# Shaping a minibinder against a YopX domain protein

The target was a YopX protein domain-containing protein: MKPLVYKGLRKNLNRSEWVSSDEIKQSYSQIRLLSVENDTYAWVPIEDGTLCRGSEAKDNTGQRIYEKDHIEFDCKSIQDKPMVGEVYYSVDKYQWRCKAINQQDTPQHDAVLDFDLAFVLNNGKVKVIGNRLEGYEHE

The starting design was a 67-residue minibinder: MERELTEEEREAELERARAIARRIAEKLAPHVRGKGSGTVIIDPPLSDGRYYVIDLDANGKIFESVQ

Predicted starting complex, target first:
């Protein structure tokens, strides 16, 4: 069984800094991730609701792809501009998926596209460009 | 909407959703095959609140449903 990797936004830093770890614990309602900082281990508390599971996949720069990451990818069969999608794990399909969020915005073309993450990775270049939970307007 | 659609209007909205979904699915299917899976969901939903959906699997099979 492969170990899970997580990330979460460090508590009390205005959602500005991620910490990632393969060690997690919960005490009462607080989730903490084990981090190594200056050769010292510390259990770092994260903001409520910001725990993201990591897939085993990485983007073209070597960055691991996590839940709620926004990834830029090519889907030239549908559009010339890169697509942006939000990554999630589908319990119903038992797989990581990517739901497009920058689709054509004409009223007559209201298709929502959702892909197996494997398709996205096999189809072209992929780059993590953010996460749904980032930004000062996400509260 | 303030009124219910007739049977003819319901059939027309279904056929419109189906046509759009199939057109997109036909473009996607050759590229999804052998690489993973994809889903086309027509939004807005049909008048009864359900969505027309086409699933494409990695083997090239196409599954259509109203969800």
């Amino acid at each position: 069984m492969k170990p899970l990797v997580y990330k979460g936004l460090r508590k009390n830093l205005n959602r500005s800094e991620w910490v990632s770890s393969d060690e997690i614990k919960q005490s009462y309602s607080q989730i903490r991730l084990l981090s190594v900082e200056n050769d010292t281990y510390a259990w770092v508390p994260i903001e409520d609701g910001t725990l993201c599971r990591g897939s085993e996949a990485k983007d073209n720069t070597g960055q691991r792809i996590y839940e709620k990451d926004h990834i830029e990818f090519d889907c030239k069969s549908i559009q010339d501009k890169p697509m942006v999608g939000e990554v999630y794990y589908s319990v119903d399909k038992y797989q990581w998926r990517c739901k497009a969020i920058n689709q054509q915005d004409t009223p007559q073309h209201d298709a929502v596209l959702d892909f197996d993450l494997a398709f996205v990775l096999n189809n072209g270049k992929v780059k993590v460009i953010g996460n749904r939970l980032e930004g000062y307007e996400h509260e | 909407m303030e009124r219910e659609l007739t049977e003819e209007e319901r059939e027309a909205e279904l056929e419109r959703a189906r046509a759009i979904a199939r057109r997109i699915a036909e473009k996607l299917a050759p590229h999804v095959r052998g690489k993973g899976s994809g889903t086309v969901i027509i939004d807005p939903p049909l008048s009864d609140g359900r969505y027309y959906v086409i699933d494409l699997d990695a083997n090239g099979k196409i599954f259509e449903s109203v969800q």

The site centered on a target strand running from A111 to D116. The binder's first strand paired with it through backbone hydrogen bonds, while the binder's first helix lay over target S77, I78, L113, F115 and F119. The loop between them met a target helix carrying F119, N122 and N123, and the binder's second strand reached target K93.

Every structure and outcome here was computed, not measured in an assay. Each round made substitutions in the best design so far, and the target never changed.

## The helix face and the paired strand

Round 1 tried K27R, at a helix lysine that rested against target I78. The variant was predicted to bind about as well as the start and was not kept. Arginine touched I78 too, suggesting that either long, positive side chain could serve.

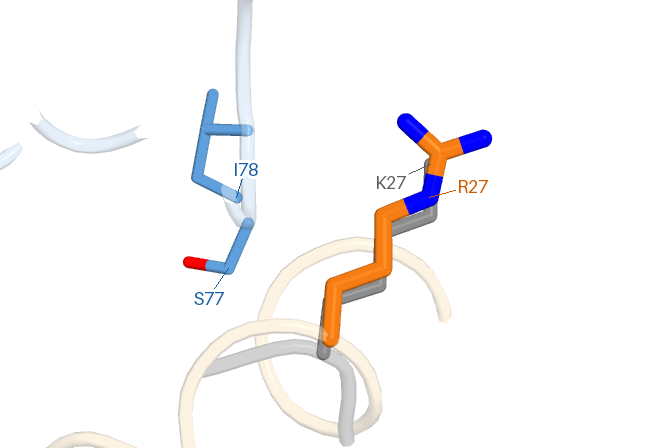
K27R beside target S77 and I78, with the old side chain in gray, the new one in orange and target residues in blue. Only one of the repeated predictions is pictured each time, with dashes for its possible hydrogen bonds; some don't hold up in repeat predictions, and the text doesn't count them.

Round 2 made D43R just past the first strand, where the aspartate shared a backbone hydrogen bond with target D110. The substitution undermined the modelled interaction. Arginine kept that bond and reached target V112, but binder K27 lost I78, so the local gain may have disturbed the fit elsewhere.

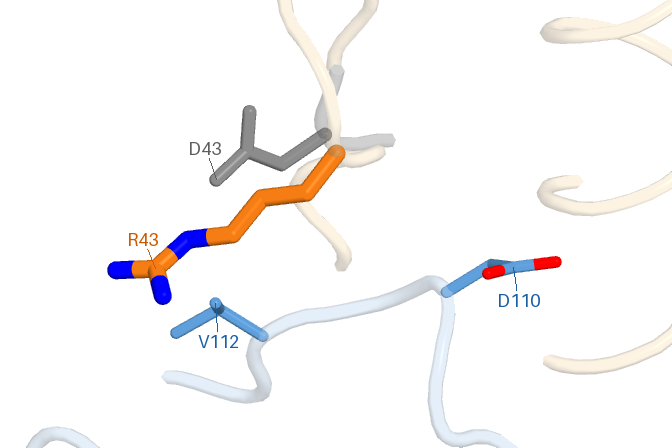
D43R with target D110 and V112.

Round 3 tested V32Y, at a helix valine lying against target F119. The prediction was weaker binding. Tyrosine still met F119, but the binder shifted and its K35 lost contacts with F119 and N122. The ring was probably too large for the space.

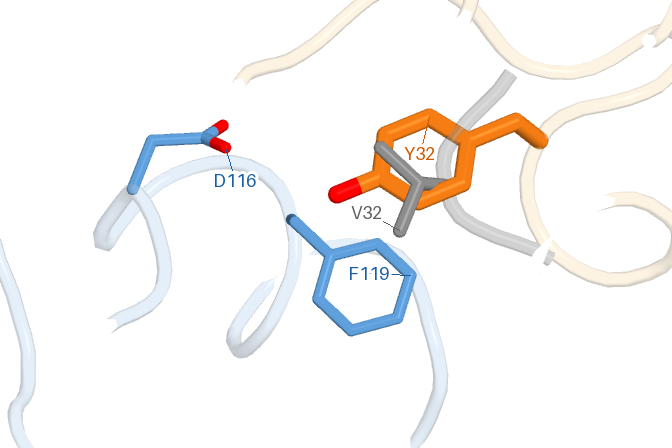
V32Y with target D116 and F119.

Round 4 introduced G38A in the first strand, where glycine only grazed target R97, D114 and F115. The effect on predicted binding was favorable, and the substitution was carried forward. The new methyl group sat against F115, probably filling a small hydrophobic gap. Alanine may also have steadied the strand, since it is less flexible than glycine.

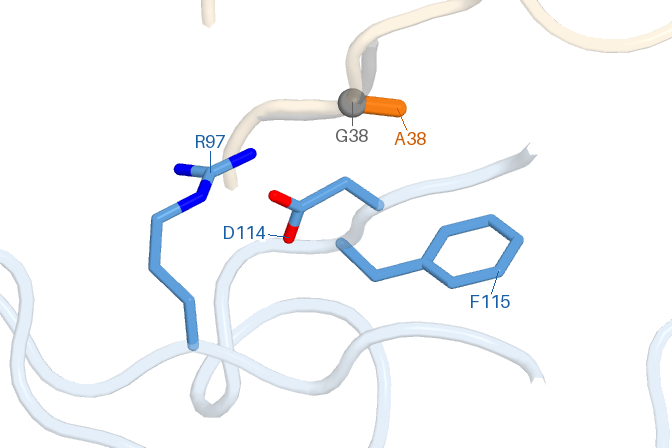
G38A with target R97, D114 and F115.

Round 5 combined I24M, G36I, S37T and D55P. Helix residue I24 and loop residue G36 had only brushed the target, while S37 hydrogen-bonded to target Q95, R97 and D116, and D55 formed a salt bridge with target K93. Together the substitutions made a far poorer predicted binder, with no reliable pose. Proline removes the charge and suits strands badly, but the blame could not be assigned to one change.

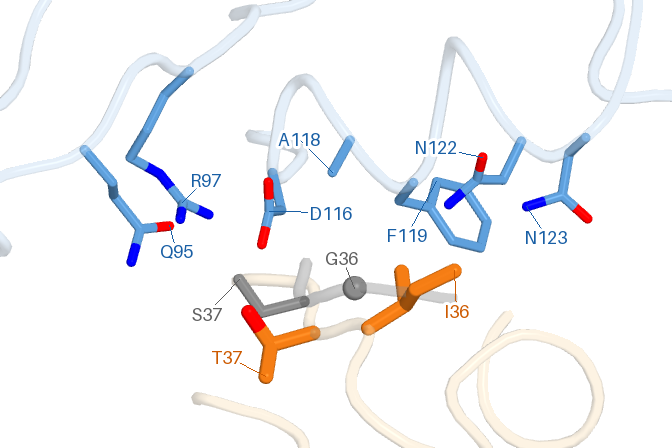
S37T and G36I near target Q95, R97, D116, F119 and N122.

Round 6 tried A38V, enlarging the alanine that touched target F115. Relative to the best design so far, it greatly weakened the computed association. Valine met both F115 and F119, while binder L28 lost F115 and binder I42 lost target A111. In this version of the binder, the branched side chain may have crowded its neighbors.

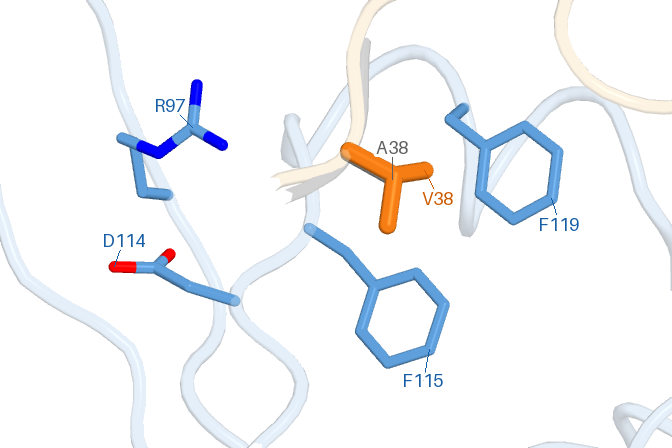
A38V with target R97, D114, F115 and F119.

Round 7 brought together R3E, A38D, T39I and I41R. R3 had no lasting target contact, A38 touched F115, and T39 and I41 paired with the backbones of target D114 and V112. This variant was predicted to bind far worse. The strand slipped by two residues, pairing I39 with target D116 and R41 with D114. D38 gained a salt bridge to target R97, but R41 sat near that same positive charge. The slip plausibly mattered, though its cause was not isolated.

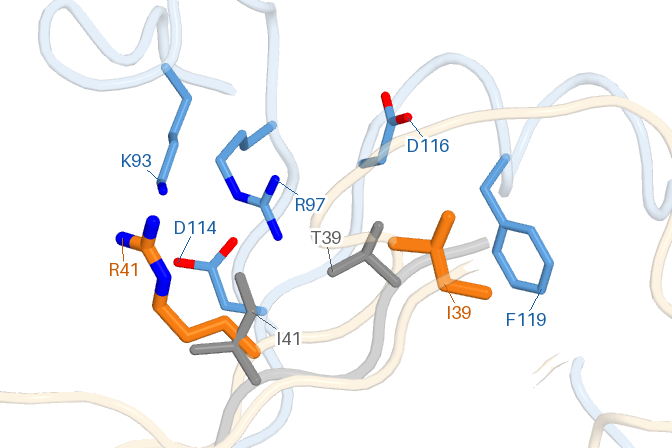
I41R and T39I near target R97, D114, D116 and F119, with the old binder laid onto the new pose.

Round 8 made A38D alone, again replacing the methyl group against target F115. The change undermined the predicted interaction. Aspartate touched F115 and F119 and hydrogen-bonded to the backbone of target D116, while binder L28 lost F115. Placing a charge among aromatic rings probably cost more than the bond returned.

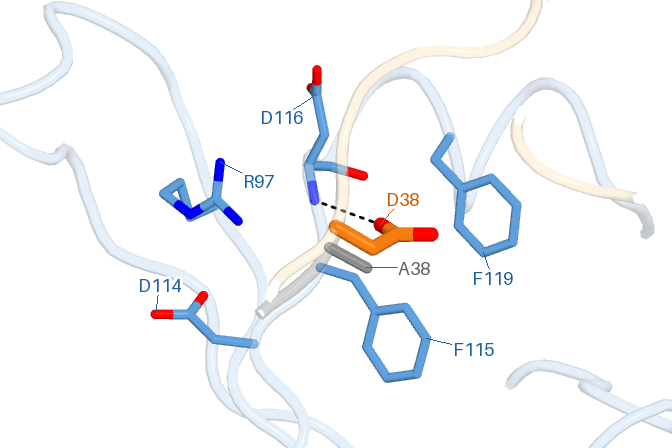
A38D with target R97, F115, D116 and F119.

## Around the connecting loop

Round 9 tested V32L, at the helix valine beside target F119. Predicted binding came out weaker than for the best design so far. Leucine kept the F119 contact, but hydrogen bonds from binder K35 to target N123 and from binder S37 to target Q95 disappeared. As with tyrosine, extra bulk seemed to unsettle the neighboring loop.

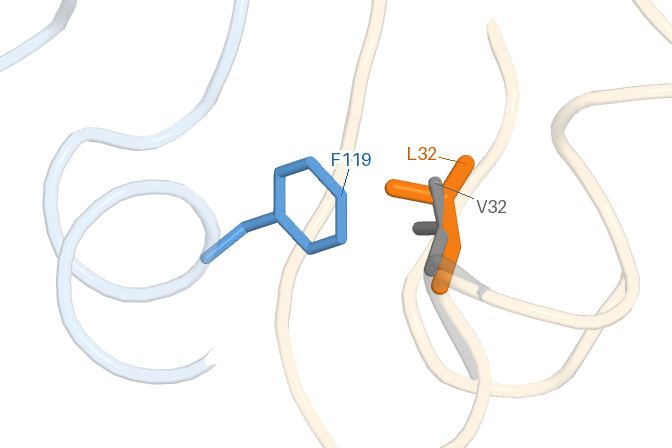
V32L with target F119.

Round 10 made K35F in that loop. The lysine lay against target F119 and N122 and formed hydrogen bonds with both, as well as with N123. The effect on modelled binding was detrimental. Phenylalanine kept only the packing against N122, suggesting that a rigid ring could not replace a flexible chain with a polar tip.

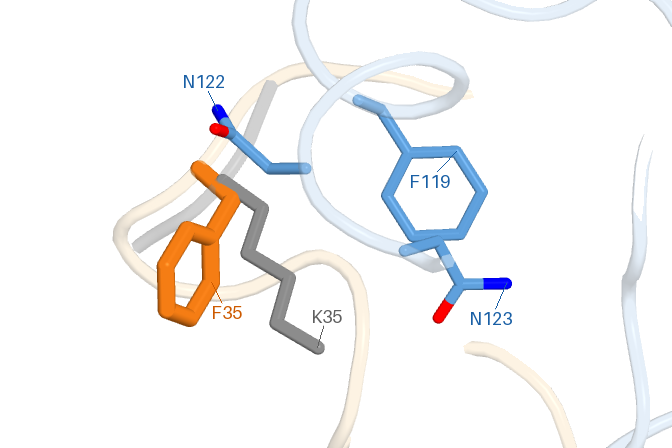
K35F with target F119, N122 and N123.

Round 11 tried T39Y, at a strand threonine whose backbone paired with target D114. It made the design a poorer predicted binder. Tyrosine kept the pairing, lay across target K93, R97 and D114, and hydrogen-bonded to K93. However, binder S37 lost bonds to target Q95 and D116, which may have outweighed those gains.

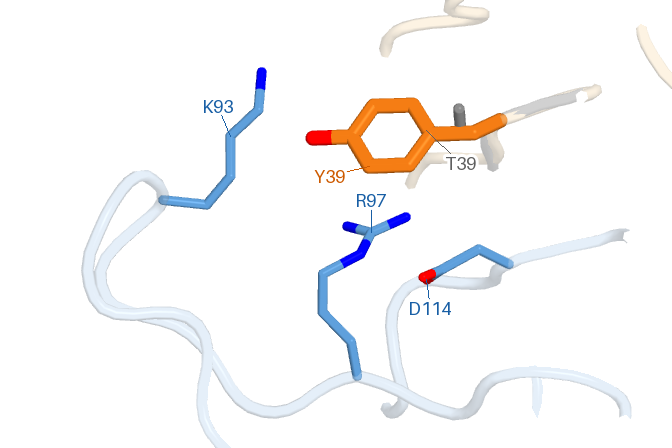
T39Y with target K93, R97 and D114.

Round 12 combined G36M, T39M, I42R and D43H. G36 and D43 made only light contact, T39 paired with target D114, and I42 rested on target A111. The set weakened the computed association. M36 reached target F119 and N122, M39 lay against D114, and R42 and H43 bonded to the backbone of target D110. Binder K35 lost its hold on F119, perhaps displaced by M36, although no substitution here was tested alone.

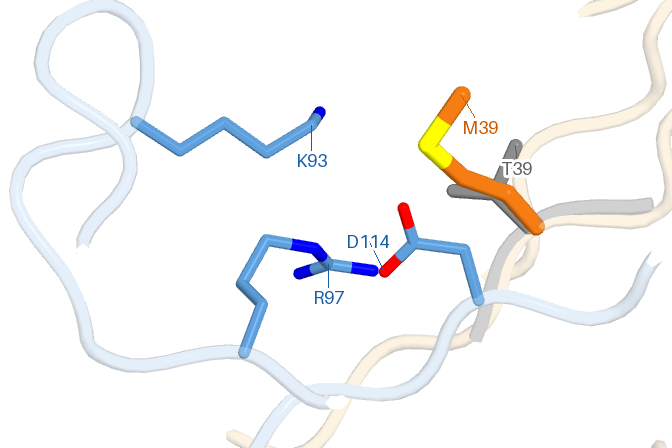
T39M with target K93, R97 and D114.

## The helix and the target's S77 loop

Round 13 introduced H31D, at a helix histidine that leaned on target S77. This variant was predicted to bind better and became the best design so far. Aspartate hydrogen-bonded to S77 and touched target F119, while binder K35 gained packing against target N123 and binder K27 lost I78. A carboxylate is a good hydrogen bond acceptor, which probably suited this polar patch.

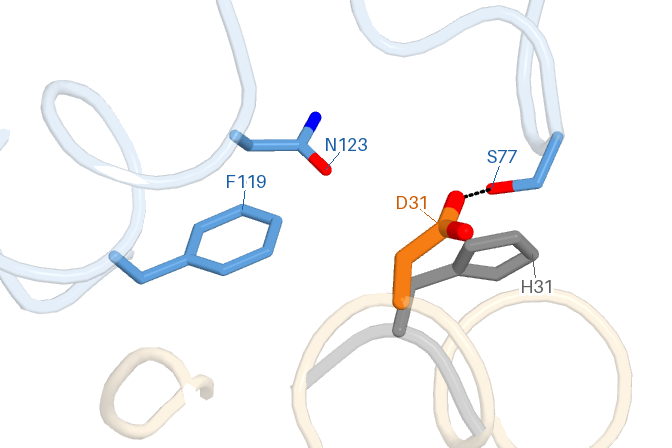
H31D with target S77, F119 and N123.

Round 14 combined R16E, I20L and D31E in the helix with F63I in the third strand. Of the old residues, only D31 had steady contacts, with target S77 and F119. The changes reinforced the predicted interaction, and all four were kept.

E31 nestled among target C75, S77, F119 and N123, hydrogen-bonding to the backbones of K76 and S77 and the side chains of S77 and N123. L20 only skimmed target D110, and E16 and I63 made no lasting contact. Glutamate's longer reach is the likeliest explanation, but it was not isolated from the other changes.

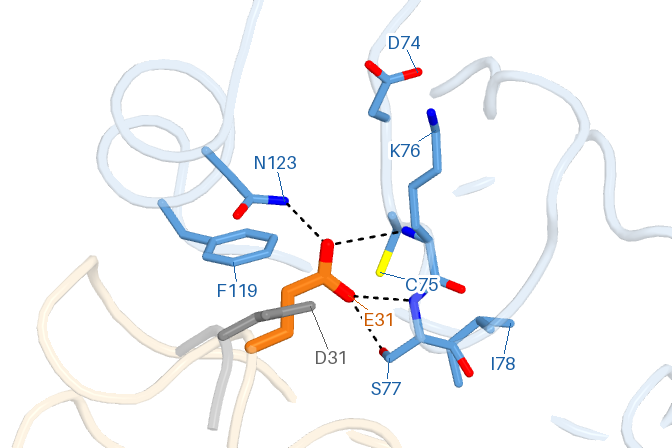
D31E with target C75, K76, S77, F119 and N123.

## The rim and center of the interface

Round 15 made D55A in the second strand, replacing the salt bridge partner of target K93. The prediction was much weaker binding, and the binder could not be placed with confidence. Both variants lacking this aspartate behaved that way, suggesting that the charge pair helped fix the binder's orientation.

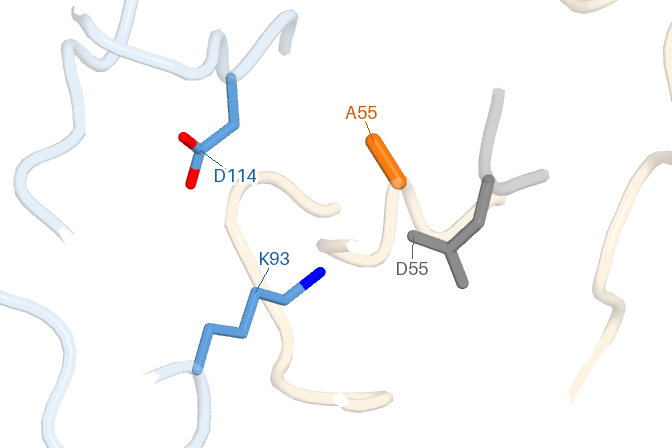
D55A near target K93 and D114, with the variant laid onto the earlier design's pose.

Round 16 tested G36S, at the loop glycine that lightly touched target D116 and F119. The effect on computed binding was strongly detrimental. Serine pressed against both, while binder E31 lost contacts with target C75 and K76. Every variant that replaced this glycine fared worse, so the turn may need its small size or backbone freedom.

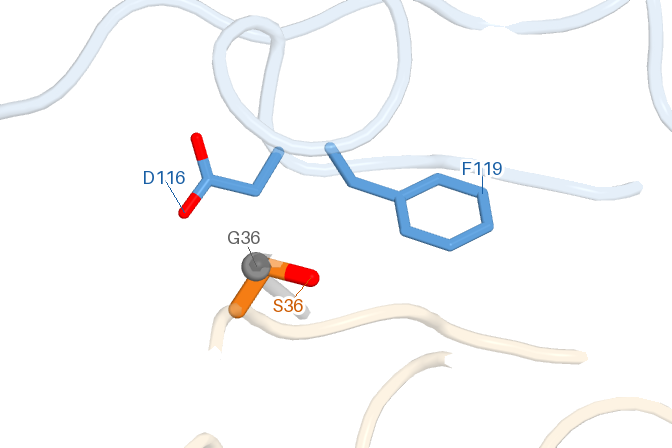
G36S with target D116 and F119.

Round 17 tried V40Y, at a strand valine resting on target L113. It made the design a far poorer predicted binder. Tyrosine kept L113, touched target A111 and hydrogen-bonded to target H109, but binder I42 lost A111 and binder K27 lost its bond to S77. The ring probably disrupted a fit that suited a compact side chain.

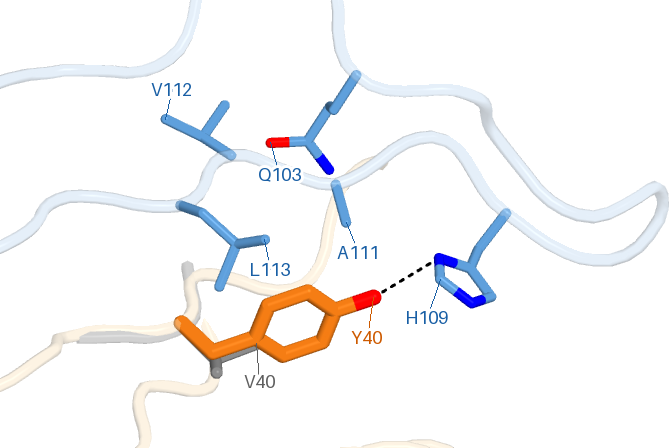
V40Y with target H109, A111 and L113.

Round 18 made L20K, at the helix leucine that skimmed target D110. It left the modelled association about the same and was not kept. Lysine formed a salt bridge with D110, while binder I42 lost target A111. A charge pair at the rim may add little because water competes for both partners.

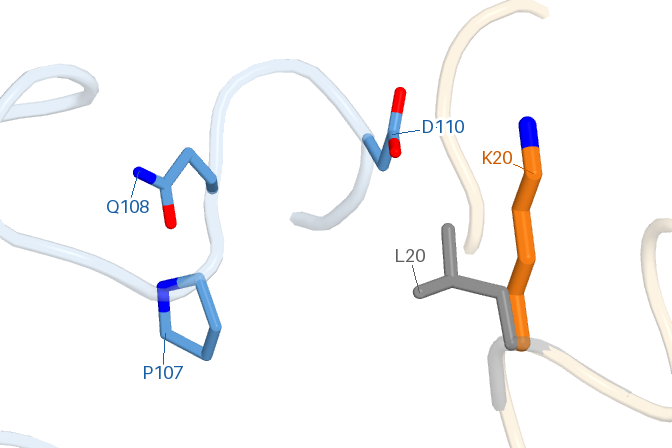
L20K with target P107, Q108 and D110.

Round 19 repeated A38V, at the alanine against target F115, now with the substitutions from rounds 13 and 14 in place. The variant was predicted to bind about equally well, and alanine stayed. Valine touched F115 without reaching F119, while binder L20 and T39 gained contacts with target D110 and R97, respectively. Binder L28 again lost F115, so that loss alone could not explain round 6. Tolerance for valine apparently depended on the surrounding sequence.

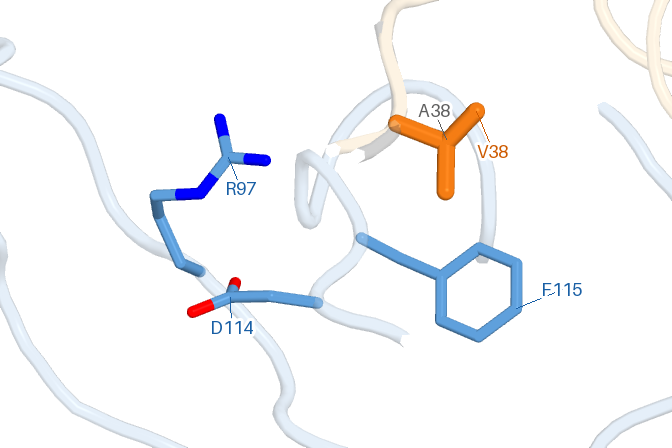
A38V with target R97, D114 and F115.

## The interface as a whole

The best design overall came from round 14. It carried R16E, I20L, H31E, G38A and F63I relative to the start, and was predicted to bind far better, with a confidently modelled interface.

Its sequence was: MERELTEEEREAELEEARALARRIAEKLAPEVRGKGSATVIIDPPLSDGRYYVIDLDANGKIIESVQ

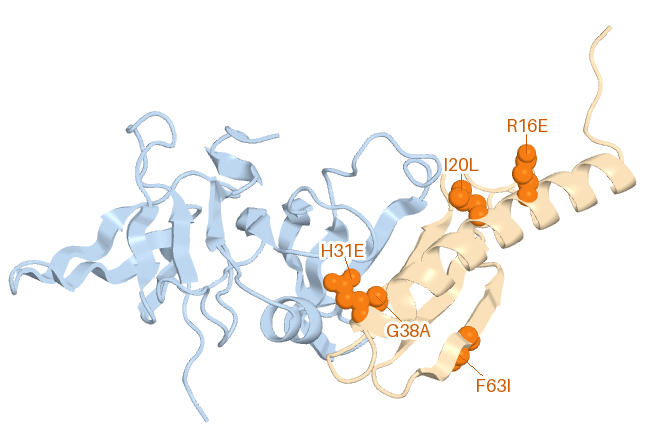
The final complex, with the target in pale blue, the binder in pale orange and side chains that differ from the start as orange spheres.

The predictions favored a binder whose backbone at positions 37, 39, 41 and 43 paired with target D116, D114, V112 and D110. Beside that pairing, they favored modest hydrophobic side chains: alanine at 38 against F115, valine at 40 against L113 and valine at 32 against F119. Binder I24, L28 and I42 completed this surface, though none was varied alone.

Around that core, the predictions favored polar anchors. These were an acidic residue at 31 facing the target's S77 loop (glutamate in the best design), lysine at 35 against the target helix, glycine beside it at 36, and aspartate at 55 opposite target K93.

They disfavored extra bulk at 32 or 40, an aromatic ring at 35 or 39, a side chain at 36, aspartate at 38, arginine at 43 and loss of the charge at 55. Valine at 38 was at best neutral. Larger side chains often gained contacts while their neighbors lost others, and predicted binding usually suffered from the trade.